# Mutating a minibinder against a DUF4351 protein

The target, a DUF4351 domain-containing protein from Cyanophyceae: MQLLAGVKFDEQLIQAYFREDMMQESVVYQRIIRQGLEQGKRNEVKLIIRQISRRLGEINPQLQNQIEELSFEQLEDLGEALLDFETEVDLTNWLKQFRDK

The starting design, a 93-residue minibinder: RSSRRRSNRIARRLRRRIRRLLRQRFAGSAAGDILANVIDAAFDAFLDGDDDDFDVNANSISILENAAYAFSDDPELQRLLYALIRVMKEALQ

Folding the sequences together gives this model.
Amino acid sequence: MQLLAGVKFDEQLIQAYFREDMMQESVVYQRIIRQGLEQGKRNEVKLIIRQISRRLGEINPQLQNQIEELSFEQLEDLGEALLDFETEVDLTNWLKQFRDK
Amino acid sequence: RSSRRRSNRIARRLRRRIRRLLRQRFAGSAAGDILANVIDAAFDAFLDGDDDDFDVNANSISILENAAYAFSDDPELQRLLYALIRVMKEALQ
């Protein structure tokens, strides 16, 4: 799974709120932005796992690991899809479309 | 003790308020959390930098200035971002 899938959503946000010329000219600027994006992804994973646990009960660690490995765009899609989940099988089936398992 | 440490305490309160507003403005998506974490990363880079890390200091401030400028239609959020920027600049001087 490439970082580029998450970058599409992040790129639109970055272009709206942060200067693109600085992204091209400054490695330090890029590093700081990337650090914030990575922390944002980790925080989103925590939120999604919490929401899934409230809907489905505690899920097994292998499913949690799969969620943690999703790109940011895939996490956003999961955040919308989980609103319709009724069972853990719905989560497992949803995850298979991205992980080939 | 140090000016950056005192600035961190005030800035931590400002960052919490900024995060809350961003989550309200972008409810239903992760955009608010992402923006808040980029803002936090800029301030964390500033805190980790020495006074001689001019590139880190300039770039961390520039990130926040760009965010504040982009929120011209949200005066409360813009005011909080400029307050955070002021705290950072005062710590350098």
């Amino acid at each position: 799974m490439q970082l580029l899938a998450g970058v599409k959503f992040d790129e639109q946000l970055i272009q709206a709120y942060f200067r693109e010329d600085m992204m091209q000219e400054s490695v330090v600027y890029q590093r700081i932005i990337r650090q914030g994006l990575e922390q944002g992804k980790r925080n989103e994973v925590k939120l999604i796992i919490r929401q899934i646990s409230r809907r489905l009960g505690e899920i097994n660690p292998q499913l949690q690991n799969q969620i943690e490995e999703l790109s940011f765009e895939q996490l956003e899609d999961l955040g919308e899809a989980l609103l319709d989940f009724e069972t853990e099988v719905d989560l497992t089936n949803w995850l298979k479309q991205f992980r080939d398992k | 003790r140090s000016s950056r440490r005192r600035s961190n305490r005030i800035a931590r309160r400002l960052r919490r308020r900024i995060r809350r507003l961003l989550r309200q403005r972008f409810a239903g998506s992760a955009a608010g959390d992402i923006l808040a974490n980029v803002i936090d990363a800029a301030f964390d880079a500033f805190l980790d930098g020495d006074d001689d890390d001019f590139d880190v200091n300039a770039n961390s401030i520039s990130i926040l200035e760009n965010a504040a400028y982009a929120f011209s239609d949200d005066p409360e959020l813009q005011r909080l971002l400029y307050a955070l920027i002021r705290v950072m600049k005062e710590a350098l001087q």

The site was mostly helical. The binder's second helix ran from the target's Leu13 and Phe72 across Ile33, Gly36 and Leu37. Its third helix lay against target Val28, Tyr29, Tyr17 and Phe18, and its first supplied Phe26 beside Tyr17. All structures and binding outcomes here were computed, and none was measured experimentally.

## N66R and F71Y

N66R with F71Y seemed to hurt predicted binding. Binder Asn66 had touched target Arg19 and hydrogen-bonded to Tyr29, while binder Phe71 rested against target Tyr17. The mutant could not be placed reliably. A second arginine near Arg19 may have been repelled, but the replacements were not tested separately.

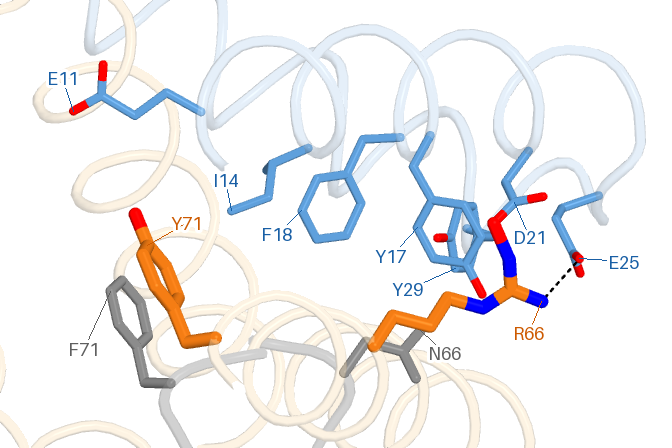
N66R and F71Y near target Tyr17, Phe18 and Tyr29, with old side chains gray, new ones orange and target residues blue. Each close-up shows one of several predicted models, with close polar atoms joined by dashes; a bond that most other predictions lack is treated as absent in the text.

## A31S and N37H

For A31S with N37H, the forecast was worse binding. Binder Ala31 had only grazed target Leu13 and Glu76. Binder Asn37 had lain over target Gly36, Gln39 and Gly40, hydrogen-bonding to Asn43. No trustworthy complex emerged, so crowding by the histidine ring was only a possibility.

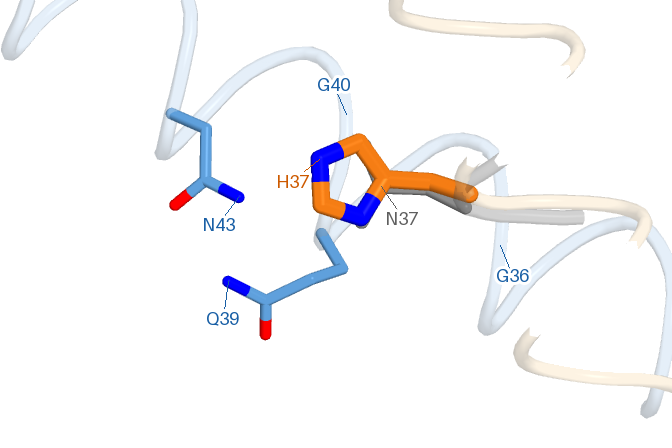
N37H beside target Gly36, Gln39, Gly40 and Asn43.

## L35I and V38I

L35I with V38I probably left the binder holding the target far more tightly, according to the model. Binder Ile35 kept leucine's contacts with target Tyr17 and Phe18 but let go of Leu13. Binder Ile38 met the same target residues as valine: Phe18, Ile33, Gly36 and Leu37. Its extra carbon may have filled that hydrophobic hollow better, though neither replacement was isolated.

Binder Ala67 also gained a backbone-to-backbone hydrogen bond with target Tyr17, while binder Asn37 lost its bond to target Asn43. This mutant became the working design.

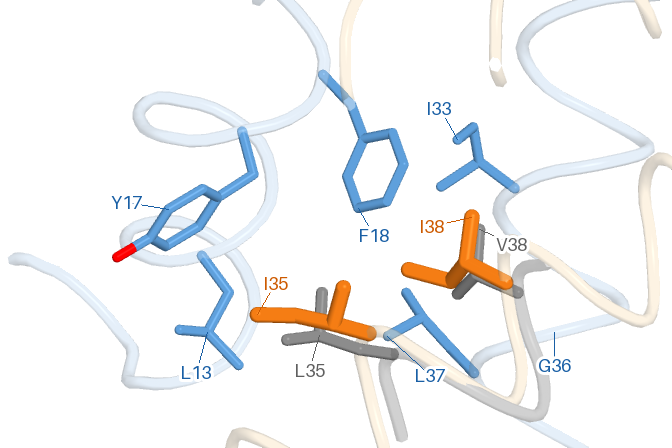
V38I and L35I among target Leu13, Tyr17, Phe18, Ile33 and Leu37.

## I38Q and A67M

The predicted outcome of I38Q with A67M was a large loss of binding, and the mutant had no dependable pose. Glutamine put a polar amide where binder Ile38 had met mostly hydrophobic neighbors. Methionine added bulk where binder Ala67 had sat close to target Tyr17 and Phe18. Either could have disrupted the fit.

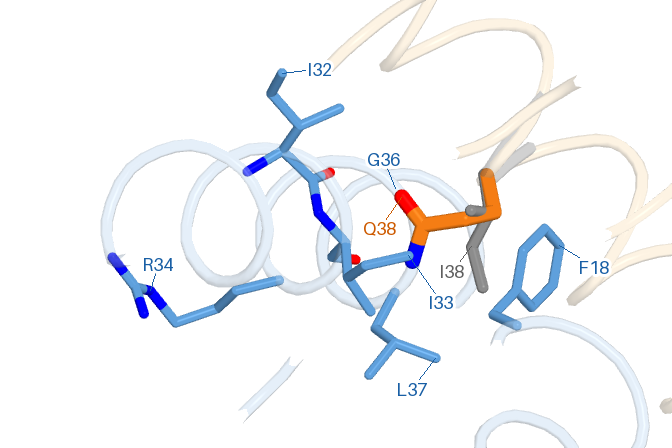
I38Q laid onto the earlier design's pose, near target Phe18, Ile33 and Leu37.

## F26W and I35F

F26W with I35F seemed to damage predicted binding badly. Binder Trp26 touched target Leu4 in place of Tyr17. Binder Phe35 kept target Tyr17 and Phe18 and added Leu4 and Leu13. However, binder Phe71 and the Ala67 backbone both lost Tyr17, suggesting that the larger rings had pushed the third helix out of position.

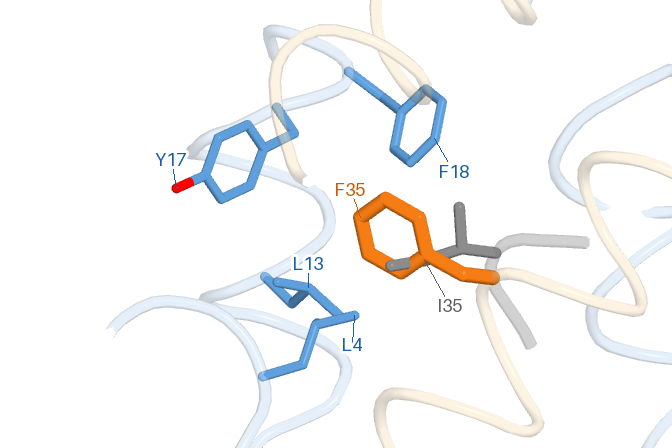
I35F among target Leu4, Leu13, Tyr17 and Phe18.

## I34L

In short, I34L was predicted to bind much worse. Binder Ile34 had nestled among target Phe9, Leu13 and Phe72, and with leucine the model found no convincing arrangement. The two side chains are isomers, with isoleucine branching closer to the backbone, so this patch apparently demanded a particular shape as well as hydrophobicity.

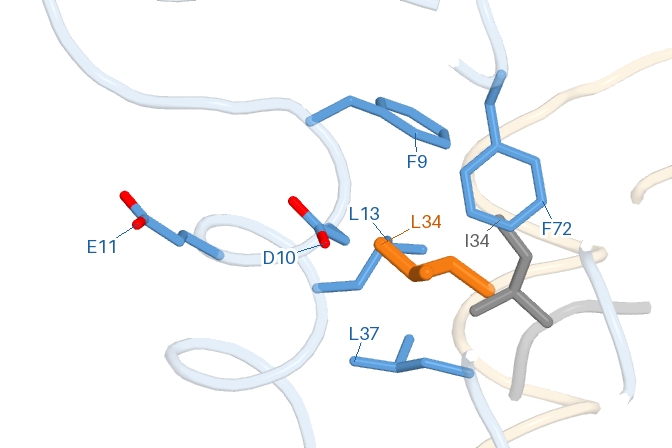
I34L laid onto the earlier design's pose, near target Phe9, Leu13 and Phe72.

## D33T and N59A

With D33T and N59A, the modelled binder probably held on more tightly. Binder Asp33 had lacked a steady partner, whereas Thr33 touched target Gly40 and hydrogen-bonded to Glu44. Trading a negative charge for a hydroxyl beside a glutamate plausibly helped.

Binder Ala59 gave up asparagine's hydrogen bond to target Ser26 but stayed against Val28 and Tyr29, and binder Asn37 recovered its bond to target Asn43. Both replacements entered the working design, their separate contributions unknown.

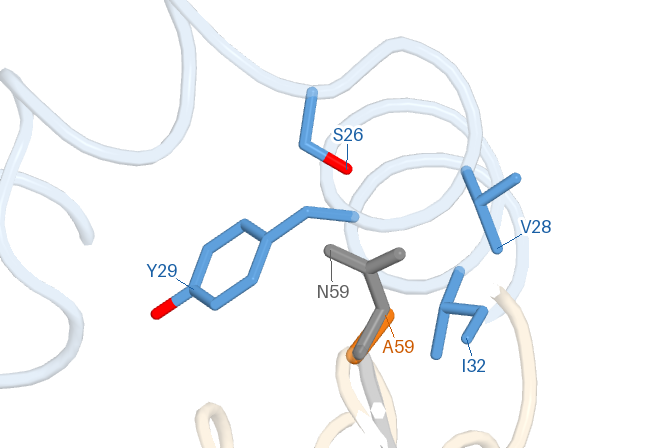
N59A beside target Ser26, Val28, Tyr29 and Ile32.

## D55W

The computed result of D55W was a loss of binding. Binder Asp55 had only brushed target Val28, and tryptophan leaned on target Gln24 instead. The contacts did not explain the decline, although a large ring beside a polar residue may have had little hydrophobic surface to bury.

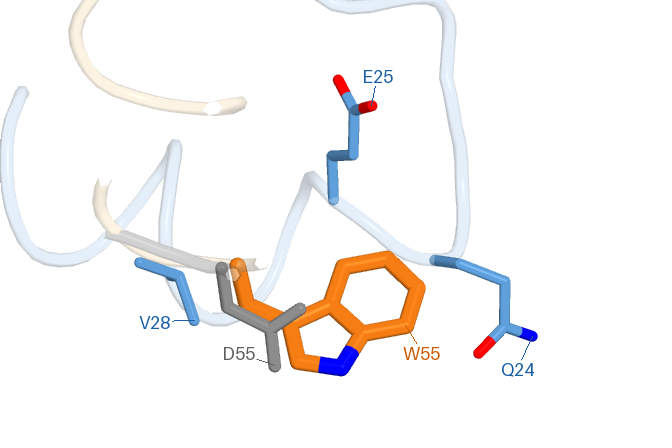
D55W near target Gln24, Glu25 and Val28.

## D55S and S60D

D55S with S60D appeared to weaken predicted binding sharply, leaving no reliable complex to inspect. Binder Asp55 and Ser60 had been in only marginal contact with target Val28 and Ile32, respectively. A charge beside Ile32 could have been costly, but so could the loss of Asp55, whose replacement had also fared poorly in the previous mutant.

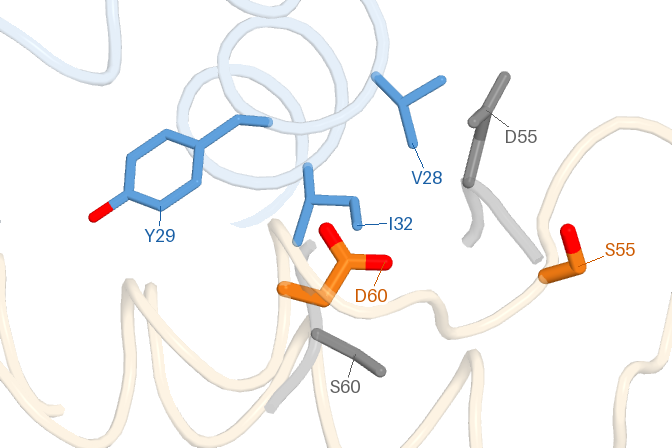
S60D and D55S laid onto the earlier design's pose, near target Val28, Tyr29 and Ile32.

## A30M and A31G

The verdict on A30M with A31G was much worse expected binding. Binder Ala30 had touched target Phe9 and Glu44; methionine kept Glu44 and reached Phe72, Leu75 and Glu76. Binder Gly31 retained little of alanine's contact with target Leu13, and binder Phe26 lost target Tyr17. Methionine may have wedged the surfaces apart, or glycine may have loosened the helix.

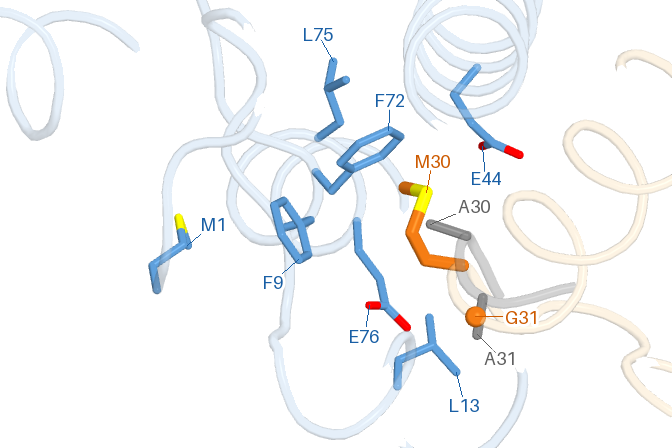
A30M and A31G near target Phe9, Leu13, Glu44 and Phe72.

## R1S

R1S probably left binding about as tight as before, by the model's estimate. Neither arginine nor serine at the binder's N-terminus had lasting contact with the target, which fitted the result. Binder Ala30 picked up target Glu76, but the working design stayed as it was.

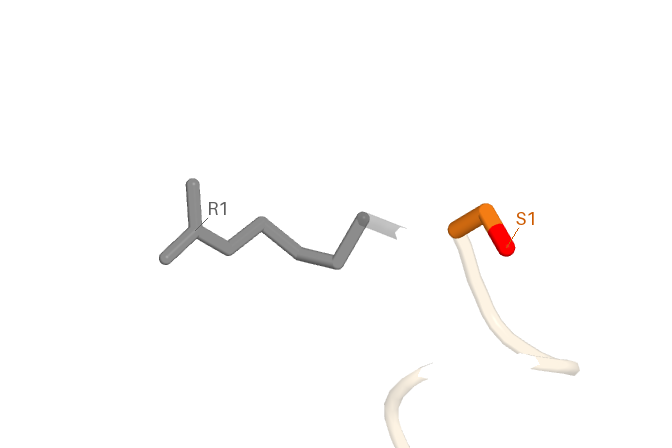
R1S, with no target residue close enough to be drawn.

## A41L

A41L brought a loss of predicted binding. Binder Ala41 had skimmed target Ile32, Gln35 and Gly36, and leucine pressed against Gln35. Farther along the helix, binder Thr33 lost target Gly40 and its hydrogen bond to Glu44, while binder Ala31 lost target Leu13. The added bulk may have levered the helix out of its seat.

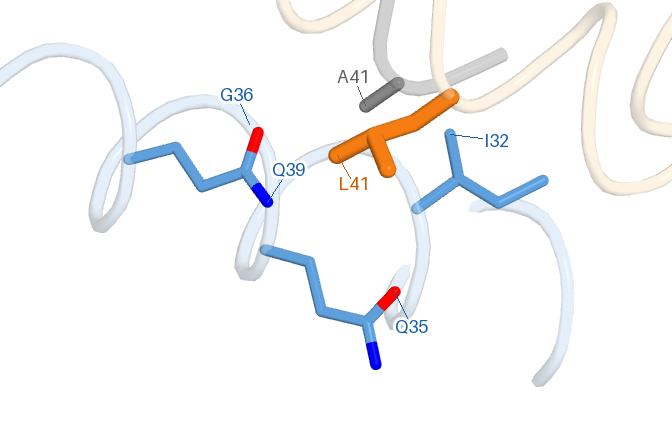
A41L beside target Ile32, Gln35, Gly36 and Gln39.

## N37G and F71L

N37G with F71L seemed to help predicted binding. Binder Gly37 gave up the hydrogen bond to target Asn43 and made only light contact with Gly36 and Gly40. Binder Leu71 met target Tyr17, as phenylalanine had.

Meanwhile, binder Ile34 reached target Gly40, and binder Thr33 shifted its packing from Gly40 to Asn43 and Glu44. Glycine facing glycines can let helices approach closely, which would also fit the earlier result with histidine, though Leu71 may have contributed. Both replacements were carried forward.

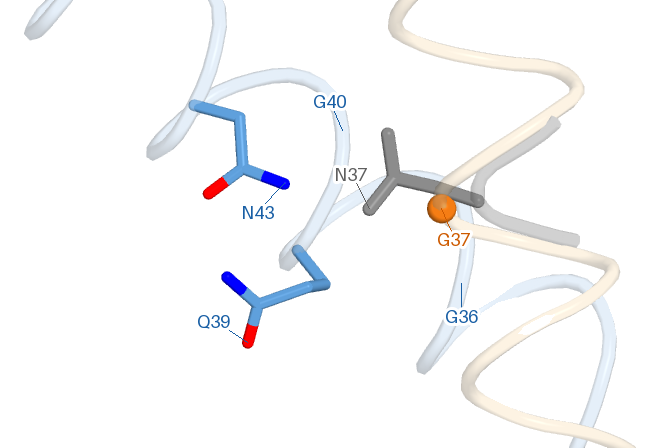
N37G facing target Gly36, Gln39, Gly40 and Asn43.

## I34V and I38L

For I34V with I38L, the prediction was far worse binding. The binder shifted on the target. Its Val34 lost target Phe9, Leu13 and Gly40, its Leu38 lost Phe18 and Leu37, and both now touched Tyr17. Valine kept isoleucine's branching but was shorter, while leucine kept its size but moved the branch. As with I34L, exact shape seemed to matter, though either replacement could have been responsible.

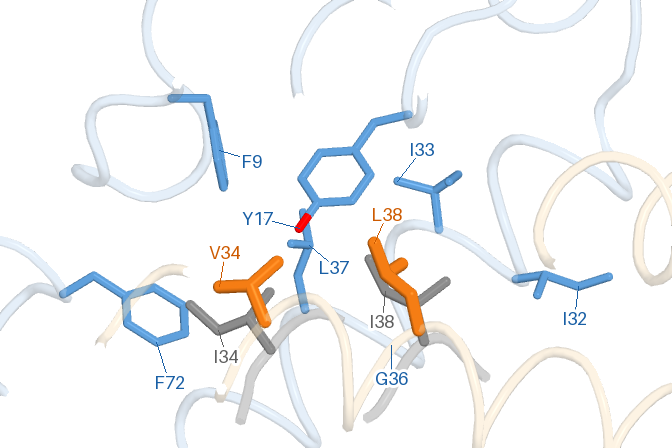
I34V and I38L among target Phe9, Tyr17, Ile33, Leu37 and Phe72.

## S62L

S62L probably tightened binding, the model indicated. Binder Ser62 had touched target Tyr29, and leucine kept that contact while extending to Met22. Covering a methionine and an aromatic ring with a hydrophobic side chain likely explained the gain, even though binder Ala30 lost target Phe9. Leu62 joined the working design.

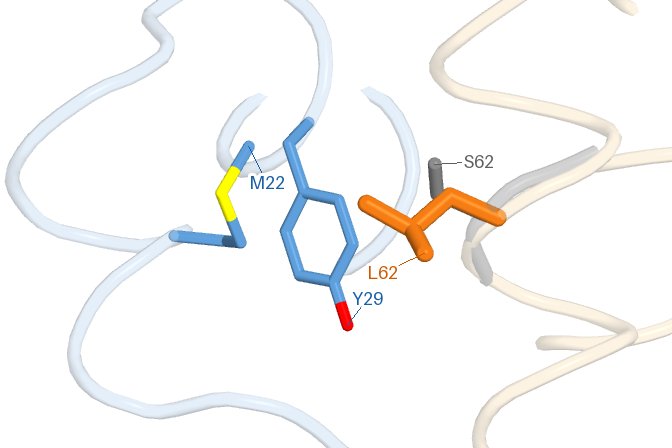
S62L beside target Met22 and Tyr29.

## D40T and N66Y

The computed outcome of D40T with N66Y was a steep drop in binding. Binder position 40 had no steady partner before or after. Binder Tyr66 added contact with target Met22 and hydrogen-bonded to Arg19, but lost asparagine's bond to Tyr29. Binder Phe26 also lost target Tyr17, and binder Ser29 its bond to target Glu76. As with arginine earlier, a larger residue at 66 may have fitted poorly, although neither was tested alone.

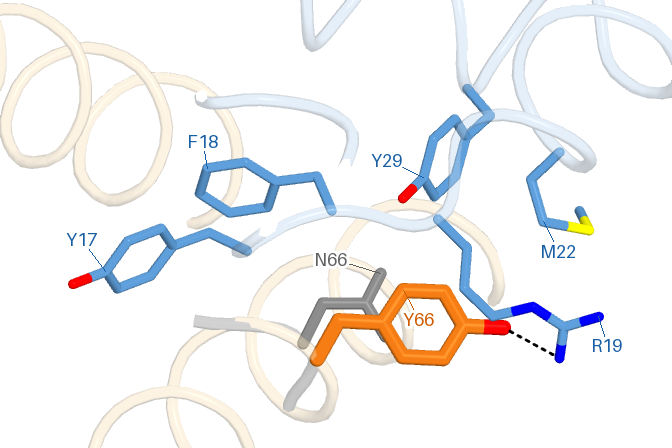
N66Y among target Tyr17, Phe18, Arg19, Met22 and Tyr29.

## The final design

The best design carried D33T, L35I, N37G, V38I, N59A, S62L and F71L. It had a confidently modelled interface and was predicted to bind far better than the starting design.

Its sequence: RSSRRRSNRIARRLRRRIRRLLRQRFAGSAAGTIIAGIIDAAFDAFLDGDDDDFDVNAASILILENAAYALSDDPELQRLLYALIRVMKEALQ

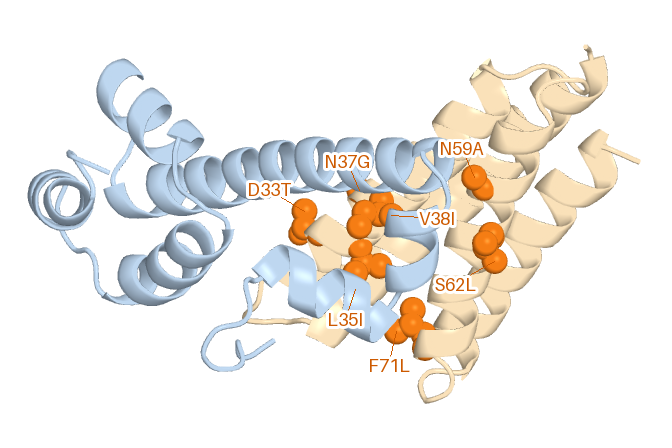
The whole final complex, with the target pale blue, the binder pale orange and side chains that differ from the start as orange spheres.

## What this target wants from a binder

The predictions favored a closely fitted hydrophobic core. On the binder's second helix, that meant Ile34 against target Phe9, Leu13 and Phe72, Ile35 against Leu13 and Tyr17, and Ile38 against Phe18, Ile33 and Leu37. On the third, they favored Leu62 over target Met22 and Tyr29. Binder Ile63, never varied, covered target Phe18, Tyr29, Ile32 and Ile33, while binder Phe26, Ala70 and Leu71 gathered around target Tyr17.

Around that core, the predictions favored small residues at binder positions 30, 37, 41, 59 and 67, although only 41 was tested alone. They also favored keeping the hydrogen bonds from binder Thr33 to target Glu44, Asn66 to target Tyr29, and the Ala67 backbone to target Tyr17.

The changes to avoid, by these predictions, were leucine at binder positions 34 or 41 and tryptophan at 55. Paired replacements also cast doubt on reshaping Ile38, placing a charge at 60, and adding bulk at 26, 30, 35 or 66. New local contacts often came with worse predicted binding when established ones were lost elsewhere.